Engineer: The target is a DUF86 domain-containing protein.

Target sequence: MYLDDILEAITKIQGYTEGMNMQSFSASSLVIDAVIRNIEVIGEAAKNLPEEIKEHHPEVPWSQIIGTRNKVVHQYFGVDLDIIWHTLQEELPIFYGQVKQIRSKFTG

Starting minibinder sequence: QLLLPSAGLAALLFLYSLAIARMLKEAPGDKEDREIVAKMKEAYDKIVEIVDDDDDDEDEEELLEENIQKFKDLYKKYIKKKNQ

Computed backbone of the complex, before any changes:
């Protein structure tokens, strides 16, 4: 279930970054790579959610999930650790609660 | 040097959109805050447009970097102002 994939990926990110700050995060390429991998899992799972779910939960900007072309964007764009770190701390717990609430509507 | 595959880039942009949506919701009474967030969304939308475009020229790299820097500057301005 894609909702479970999202929740699991967020839990992994939070576990990997537990006890860190911006400086220790930016110094750990292993943690950065693991976080980026799980952000990818979140994006793919969210993209694949049924449209009915997305329509019932407009508090999440589902329409902003972008299908990129089959091109590698330059590496300079993809790494802004300041904003990534702040987003992980400020937005991810909120998104987790939203997805958990949606998930609770389904048995299993 | 880090290369993001296109799926990772899309997911990262989705996370940025979560931040913008929350900031739009949380800046209800302050016109200046709403204007900062609106400009952030404008820069974000240009980033998405460039990344999703079929037109693959070198001028797009400069526009992309410009809009990334604009987004970052506006984001920092908003957070700094929030502490007043």
């Amino acid at each position: 279930m894609y909702l479970d994939d999202i929740l699991e990926a967020i839990t992994k990110i939070q576990g990997y970054t537990e006890g860190m700050n911006m400086q220790s995060f930016s110094a750990s390429s292993l943690v950065i790579d693991a976080v980026i991998r799980n952000i990818e899992v979140i994006g793919e799972a969210a993209k694949n959610l049924p449209e009915e779910i997305k329509e019932h939960h407009p508090e999440v900007p589902w329409s902003q999930i972008i299908g990129t072309r089959n091109k590698v964007v330059h590496q300079y764009f993809g790494v802004d650790l300041d904003i990534i770190w702040h987003t992980l701390q400020e937005e991810l717990p909120i998104f987790y609660g939203q997805v958990k609430q949606i998930r609770s509507k389904f048995t299993g | 040097q880090l290369l993001l595959p296109s799926a990772g880039l899309a997911a990262l942009l989705f996370l940025y959109s979560l931040a913008i949506a929350r900031m739009l919701k949380e800046a209800p009474g302050d016109k200046e805050d709403r204007e900062i967030v609106a400009k952030m969304k404008e820069a974000y939308d240009k980033i998405v447009e460039i990344v999703d475009d079929d037109d693959d020229d070198e001028d797009e790299e400069e526009l992309l970097e410009e809009n990334i820097q604009k987004f970052k500057d506006l984001y920092k301005k908003y957070i700094k102002k929030k502490n007043q």

Analyst: Every structure and outcome here is a computed prediction, untested by experiment.

Engineer: What does F14M+Y16H do to the starting binder?

Analyst: Predicted affinity decreases. In the binder's first helix, F14 rests against target I65 and F95, and Y16 against target I83. The mutant has no reliable placement. Either a flexible methionine or a more polar histidine could suit those hydrophobic partners less well.

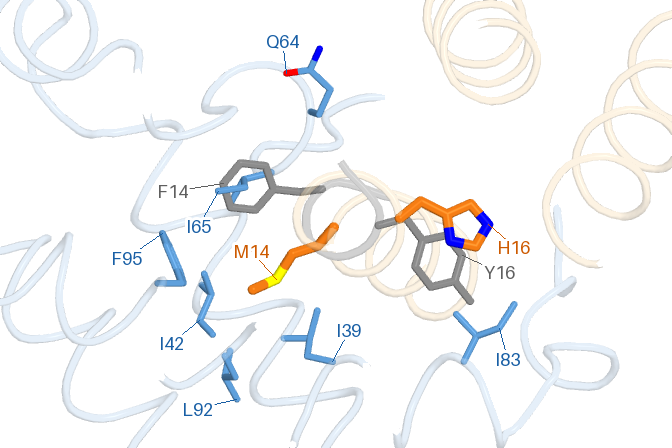
F14M+Y16H near target I65, I83 and F95, with old side chains gray, new ones orange and target residues blue. These views use one predicted model apiece and draw its polar contacts as dashes; the text goes by what most predictions agree on, which may be fewer bonds.

Engineer: And L4M+F14R?

Analyst: Again predicted affinity decreases, and the binding mode is uncertain. L4, on the binder's short strand, originally meets target I36. Methionine keeps it hydrophobic, whereas R14 brings charge to a nonpolar site. That makes arginine the likelier cause, though the changes aren't separated.

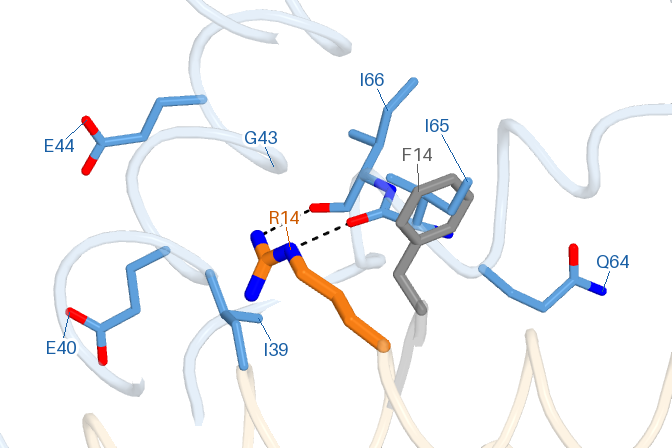
F14R near target I39, E40 and I65.

Engineer: What about Q1S+D52N?

Analyst: Predicted affinity is essentially unchanged. Neither glutamine nor serine at the binder's tip holds a lasting contact. D52, in its second helix, only grazes target G67, T68 and R69, so there seems little to lose when N52 lets go.

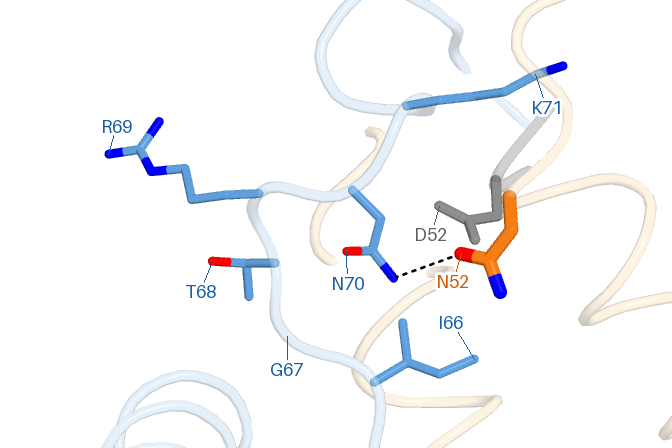
D52N near target G67, T68 and R69.

Engineer: What if Q1S comes alone?

Analyst: It leaves predicted affinity about the same. Position 1 still makes no stable contact. The binder shifts and its R22 gains a hydrogen bond to the backbone of target E90, without evident benefit.

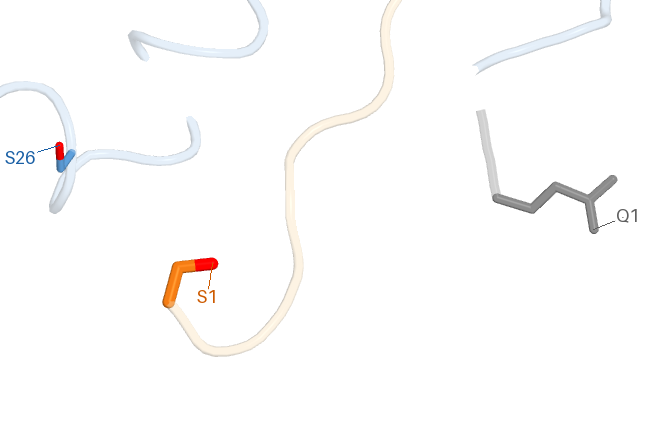
Q1S near target S26, with the old binder overlaid on the new pose.

Engineer: How does L3N+D56N fare?

Analyst: Predicted affinity holds level. On the binder's strand, N3 brushes target Q75 and Y76, where leucine had no firm partner. Loop residue 56 gives up a faint contact with target K71. Binder S17 reaches target P61, while binder Y75 loses its hydrogen bond to target H86.

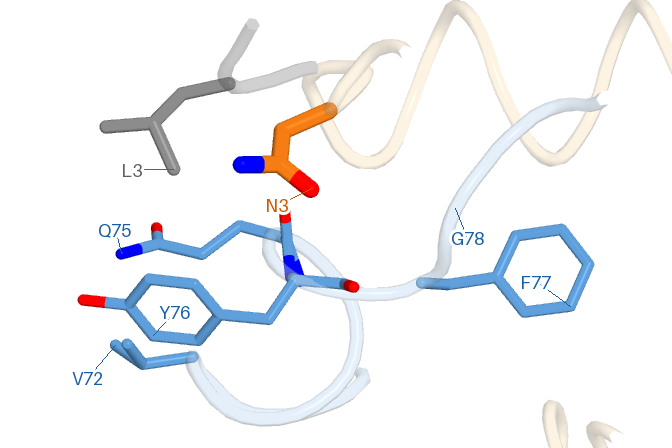
L3N near target Q75, Y76 and F77.

Engineer: What comes of R22L+L64A?

Analyst: A decrease in predicted affinity, with no dependable pose. R22, in the binder's first helix, forms a salt bridge with target E91 and lies against I94. L64, in its third helix, touches target F77. Leucine cannot form that bridge and alanine offers less hydrophobic surface, so either could be responsible.

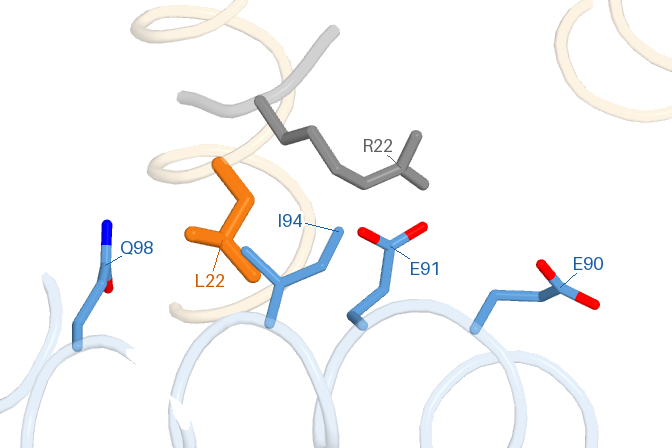
R22L near target E90, E91 and I94.

Engineer: And Y75K?

Analyst: Predicted affinity decreases. This tyrosine in the binder's third helix lies against target I83 and H86 and hydrogen-bonds to H86. With lysine, the complex is no longer predicted reliably. L3N+D56N lost that hydrogen bond harmlessly, so the ring's packing probably matters more.

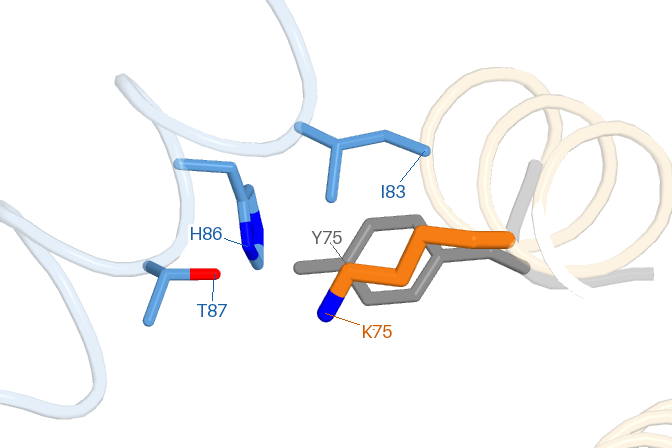
Y75K near target I83, H86 and T87.

Engineer: Does D53I make a difference?

Analyst: Predicted affinity hardly moves. Aspartate and isoleucine alike only skim target K71 from the binder's second helix, probably too lightly for their chemistry to matter. A new backbone hydrogen bond from binder V51 to that lysine brings no clear gain. The starting design remains the template.

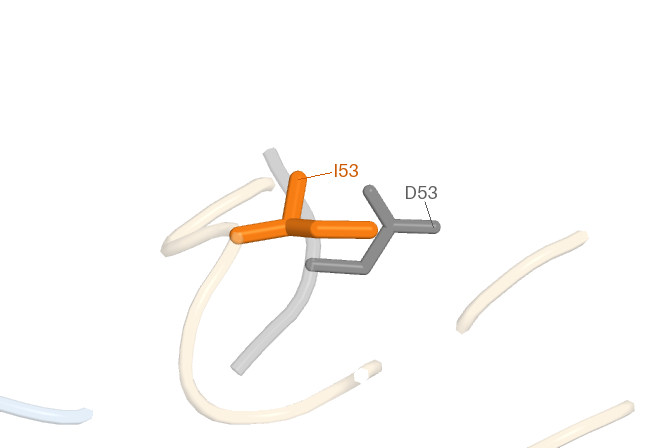
D53I, with no target residue near enough to draw.

Engineer: What happens with L15V+E61R?

Analyst: Predicted affinity decreases, and no trustworthy pose emerges. L15, in the binder's first helix, reaches target I39 and T87, and the shorter valine may leave a gap. Binder E61, in the third helix, has only a glancing contact with target H74, but its charge reversal could also contribute.

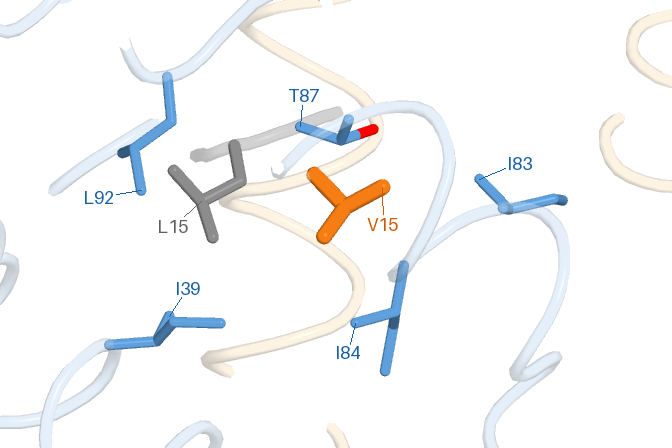
L15V near target I39, I84 and T87.

Engineer: How about S6P+D56P?

Analyst: Predicted affinity increases greatly, and this mutant becomes the template. Binder S6 only grazed target R69 and K71, whereas P6 sits against target Q75 and Y76. P56 has no lasting contact. The pose shifts, bringing binder L3 onto target F77, L4 onto I84 and L15 onto L88, while binder Y75 loses its bond to target H86. Proline often suits the start of a helix, so P6 may both organize the first helix and add packing, although P56 could help by stiffening its loop.

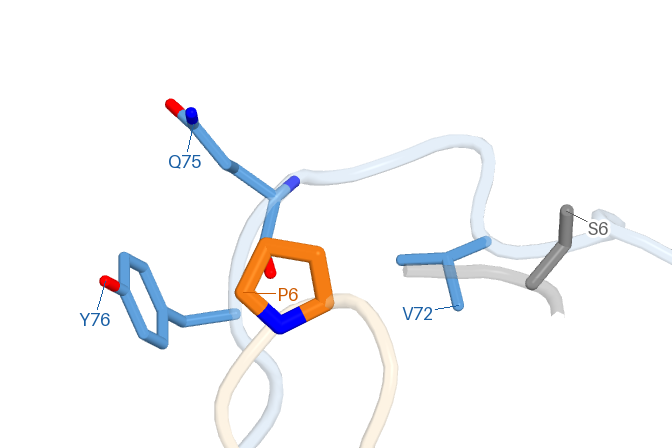
S6P near target V72, Q75 and Y76, with the old binder overlaid on the new pose.

Engineer: On that template, what does P6A+R22K do?

Analyst: Predicted affinity decreases sharply. Binder A6 leaves target Q75 and Y76 and merely brushes N70 and V73. K22 keeps the salt bridge to target E91 and adds one to E90. The binder moves, gaining a bridge from its K76 to target D80, but its L4 loses target I84 and its V51 loses K71. Since lysine preserves arginine's contacts, losing proline is the likelier explanation.

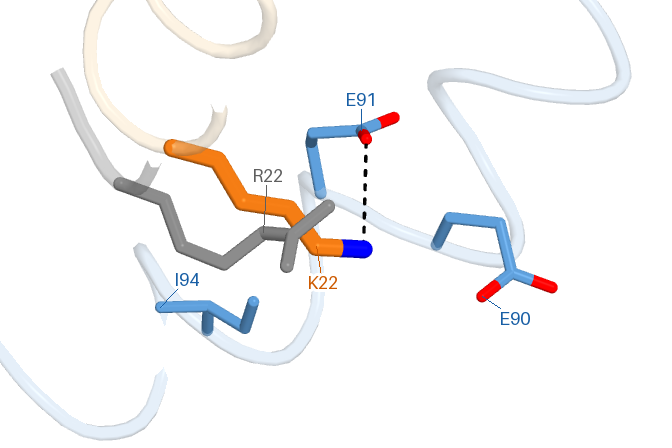
R22K near target E90, E91 and I94.

Engineer: What about L64V?

Analyst: Predicted affinity increases, so the template now carries V64. Binder L64 had lost steady contact in the shifted pose, and valine meets target F77 again. Binder L9 also gains target V73, and binder E65 gains V79. The compact hydrophobic side chain may let the third helix settle better against the target's strand.

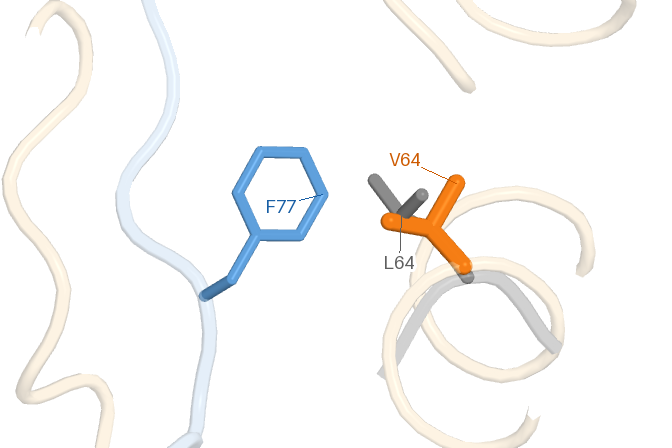
L64V beside target F77.

Engineer: And L18F+R22V?

Analyst: There is a large decrease in predicted affinity, and the binder's position becomes uncertain. Its L18 fits among target P61, I65, E91 and F95, where phenylalanine may be too bulky. Valine also removes R22's salt bridge to target E91. Both mutants with an uncharged residue 22 fare poorly, but each carries another change.

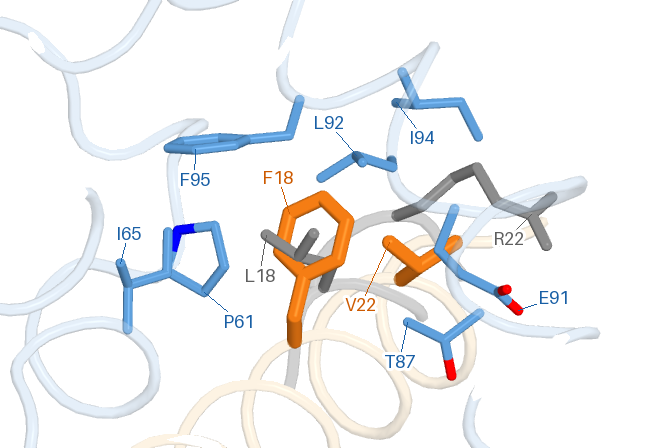
L18F+R22V near target P61, E91, I94 and F95.

Engineer: What does Y44H give?

Analyst: Predicted affinity decreases. In the binder's second helix, tyrosine leans on target Q64, while histidine hydrogen-bonds to it. The pose shifts and, despite some new packing, binder L4 loses its backbone hydrogen bond with target F77, P5 loses Y76 and L13 loses T68. The larger ring may support an alignment worth more than the new bond.

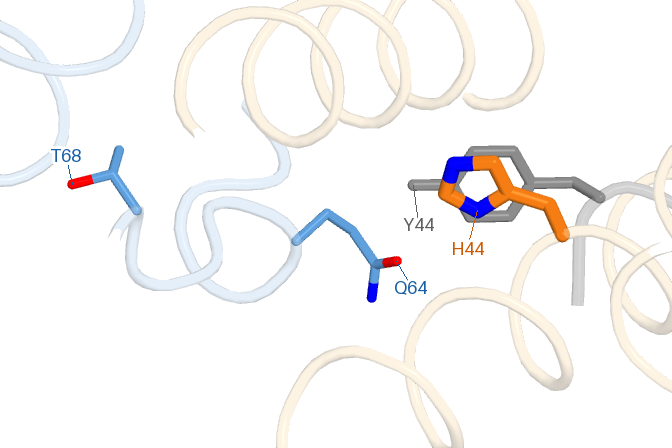
Y44H near target Q64 and T68.

Engineer: What is the result of P6L+V51M?

Analyst: Predicted affinity decreases steeply. Binder residue 6 trades target H74 and Y76 for V72, and residue 51, in the second helix, trades target K71 and V73 for T68. Binder L9, L13 and L18 each lose a contact too. Hydrophobicity alone seems unable to replace proline's shape, though the longer methionine may share the blame.

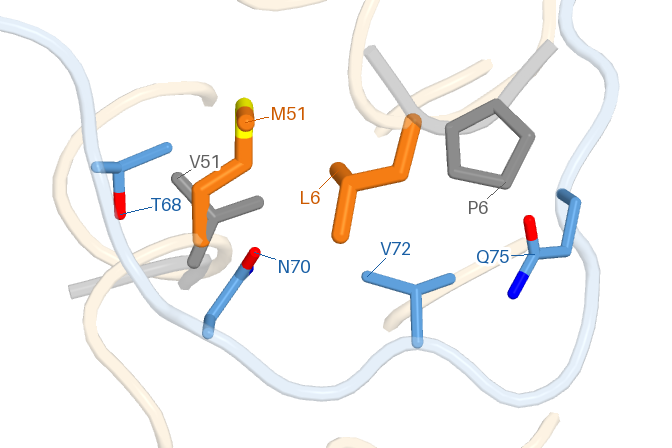
P6L+V51M near target T68, V72 and Q75, with the old binder overlaid on the new pose.

Engineer: How does D52S+K76F turn out?

Analyst: Predicted affinity increases, and both changes enter the template. Binder residue 52 only skims target K71 before and after. In the third helix, K76 hardly reached target H86, while F76 lies against D82, I83 and H86. That broad aromatic contact plausibly explains the gain, though it isn't isolated. Binder L2 also gains a backbone hydrogen bond with target V79, and some first-helix contacts rearrange.

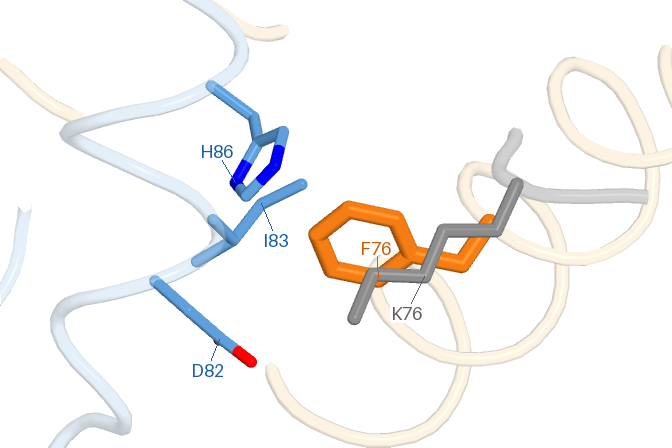
K76F beside target D82, I83 and H86.

Engineer: And L2Y+P5S?

Analyst: No real change in predicted affinity. On the binder's strand, Y2 keeps leucine's backbone bond to target V79 and contact with L81, and adds packing against I32 and V79. Just after the strand, S5 retains target Y76 but loses I36. Binder L3 and L4 also lose packing against target F77, so gains and losses may cancel.

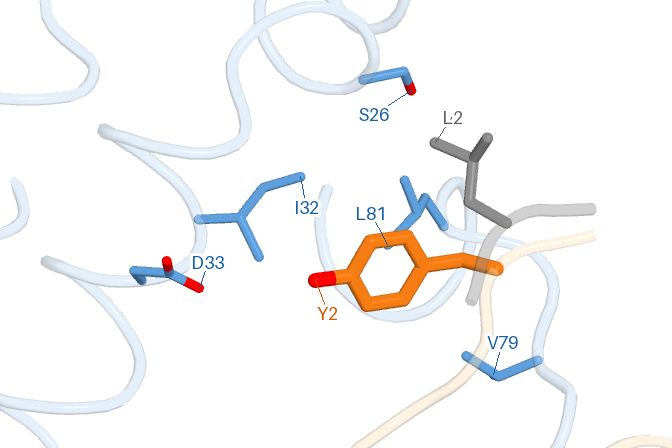
L2Y near target I32, V79 and L81.

Engineer: What does Q1S do on this template?

Analyst: Predicted affinity stays much the same. Binder Q1 now rests on target G78 and V79, and serine only grazes V79 and D80. Other contacts come and go, including a new salt bridge from binder K72 to target D82. The terminal side chain seems to matter little.

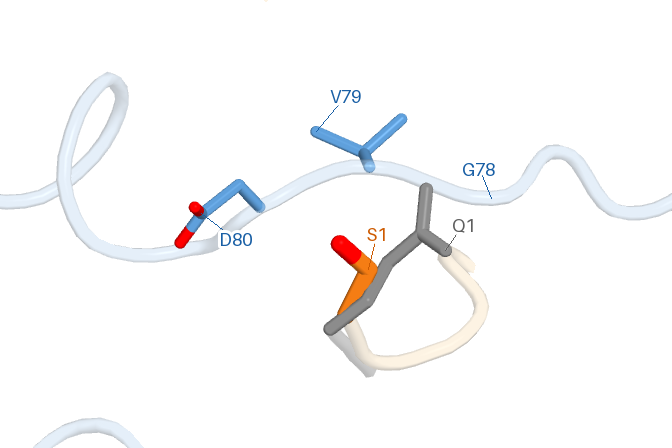
Q1S near target G78, V79 and D80.

Engineer: What about Y16F+V48D?

Analyst: Predicted affinity is about equal. Binder F16 meets target I83 just as tyrosine does, suggesting the hydroxyl is dispensable. In the second helix, D48 swaps valine's contact with target T68 for a salt bridge to K71. Binder L9 and A10 lose their hold on that lysine, including A10's backbone hydrogen bond, which may offset the bridge.

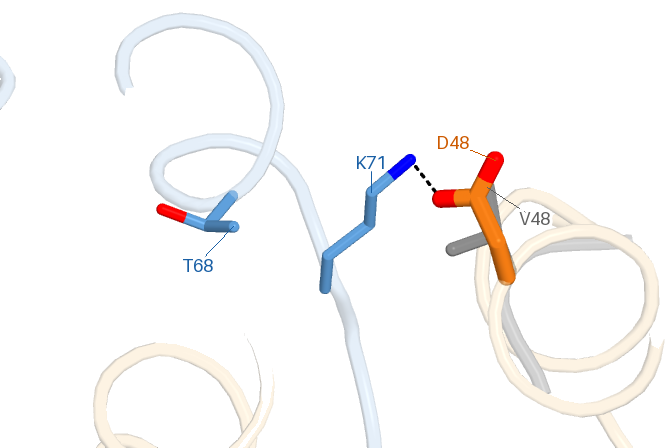
V48D near target T68 and K71.

Engineer: Which design is best overall?

Analyst: The template carrying S6P+D52S+D56P+L64V+K76F. Its predicted affinity is far above the starting design's, and its interface is modelled with confidence.

Final sequence: QLLLPPAGLAALLFLYSLAIARMLKEAPGDKEDREIVAKMKEAYDKIVEIVSDDDPDEDEEELVEENIQKFKDLYFKYIKKKNQ

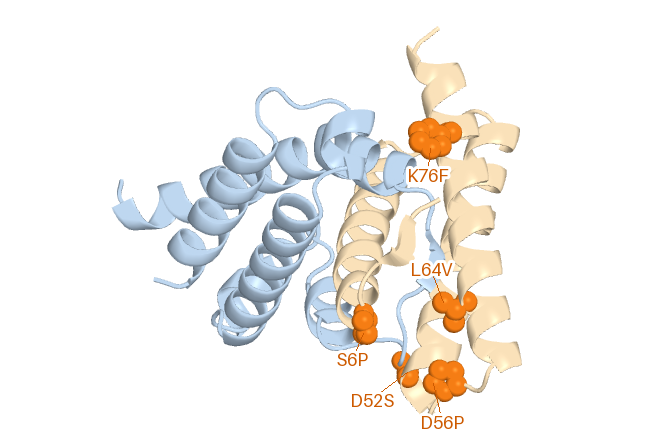
The final complex, with the target pale blue, the binder pale orange and side chains that differ from the start as orange spheres.

Engineer: So what does this target want from a binder?

Analyst: The predictions favor a largely hydrophobic first helix, with binder F14 among target I39, I42, I65, L92 and F95, L15 against I84, T87 and L88, and L18 against P61 and F95. They favor proline at binder position 6, beside target Q75 and Y76, and a short strand whose L2 and L4 pair through their backbones with target V79 and F77.

Around this core, they favor a positive binder residue 22 facing target E91, tyrosine at 44 against target Q64, and aromatic rings at 16, 75 and 76 around target I83. Valine does better than leucine at binder position 64, though its contact with target F77 doesn't persist in the final model. Binder positions 1, 52 and 53 appear tolerant.

The clearest changes to avoid are Y75K and Y44H. Paired changes also argue, less directly, against replacing P6, charging position 14, resizing L15 or L18, or removing the charge at 22. A new hydrogen bond or salt bridge is no guarantee of higher predicted affinity, especially when existing packing or backbone pairing is lost.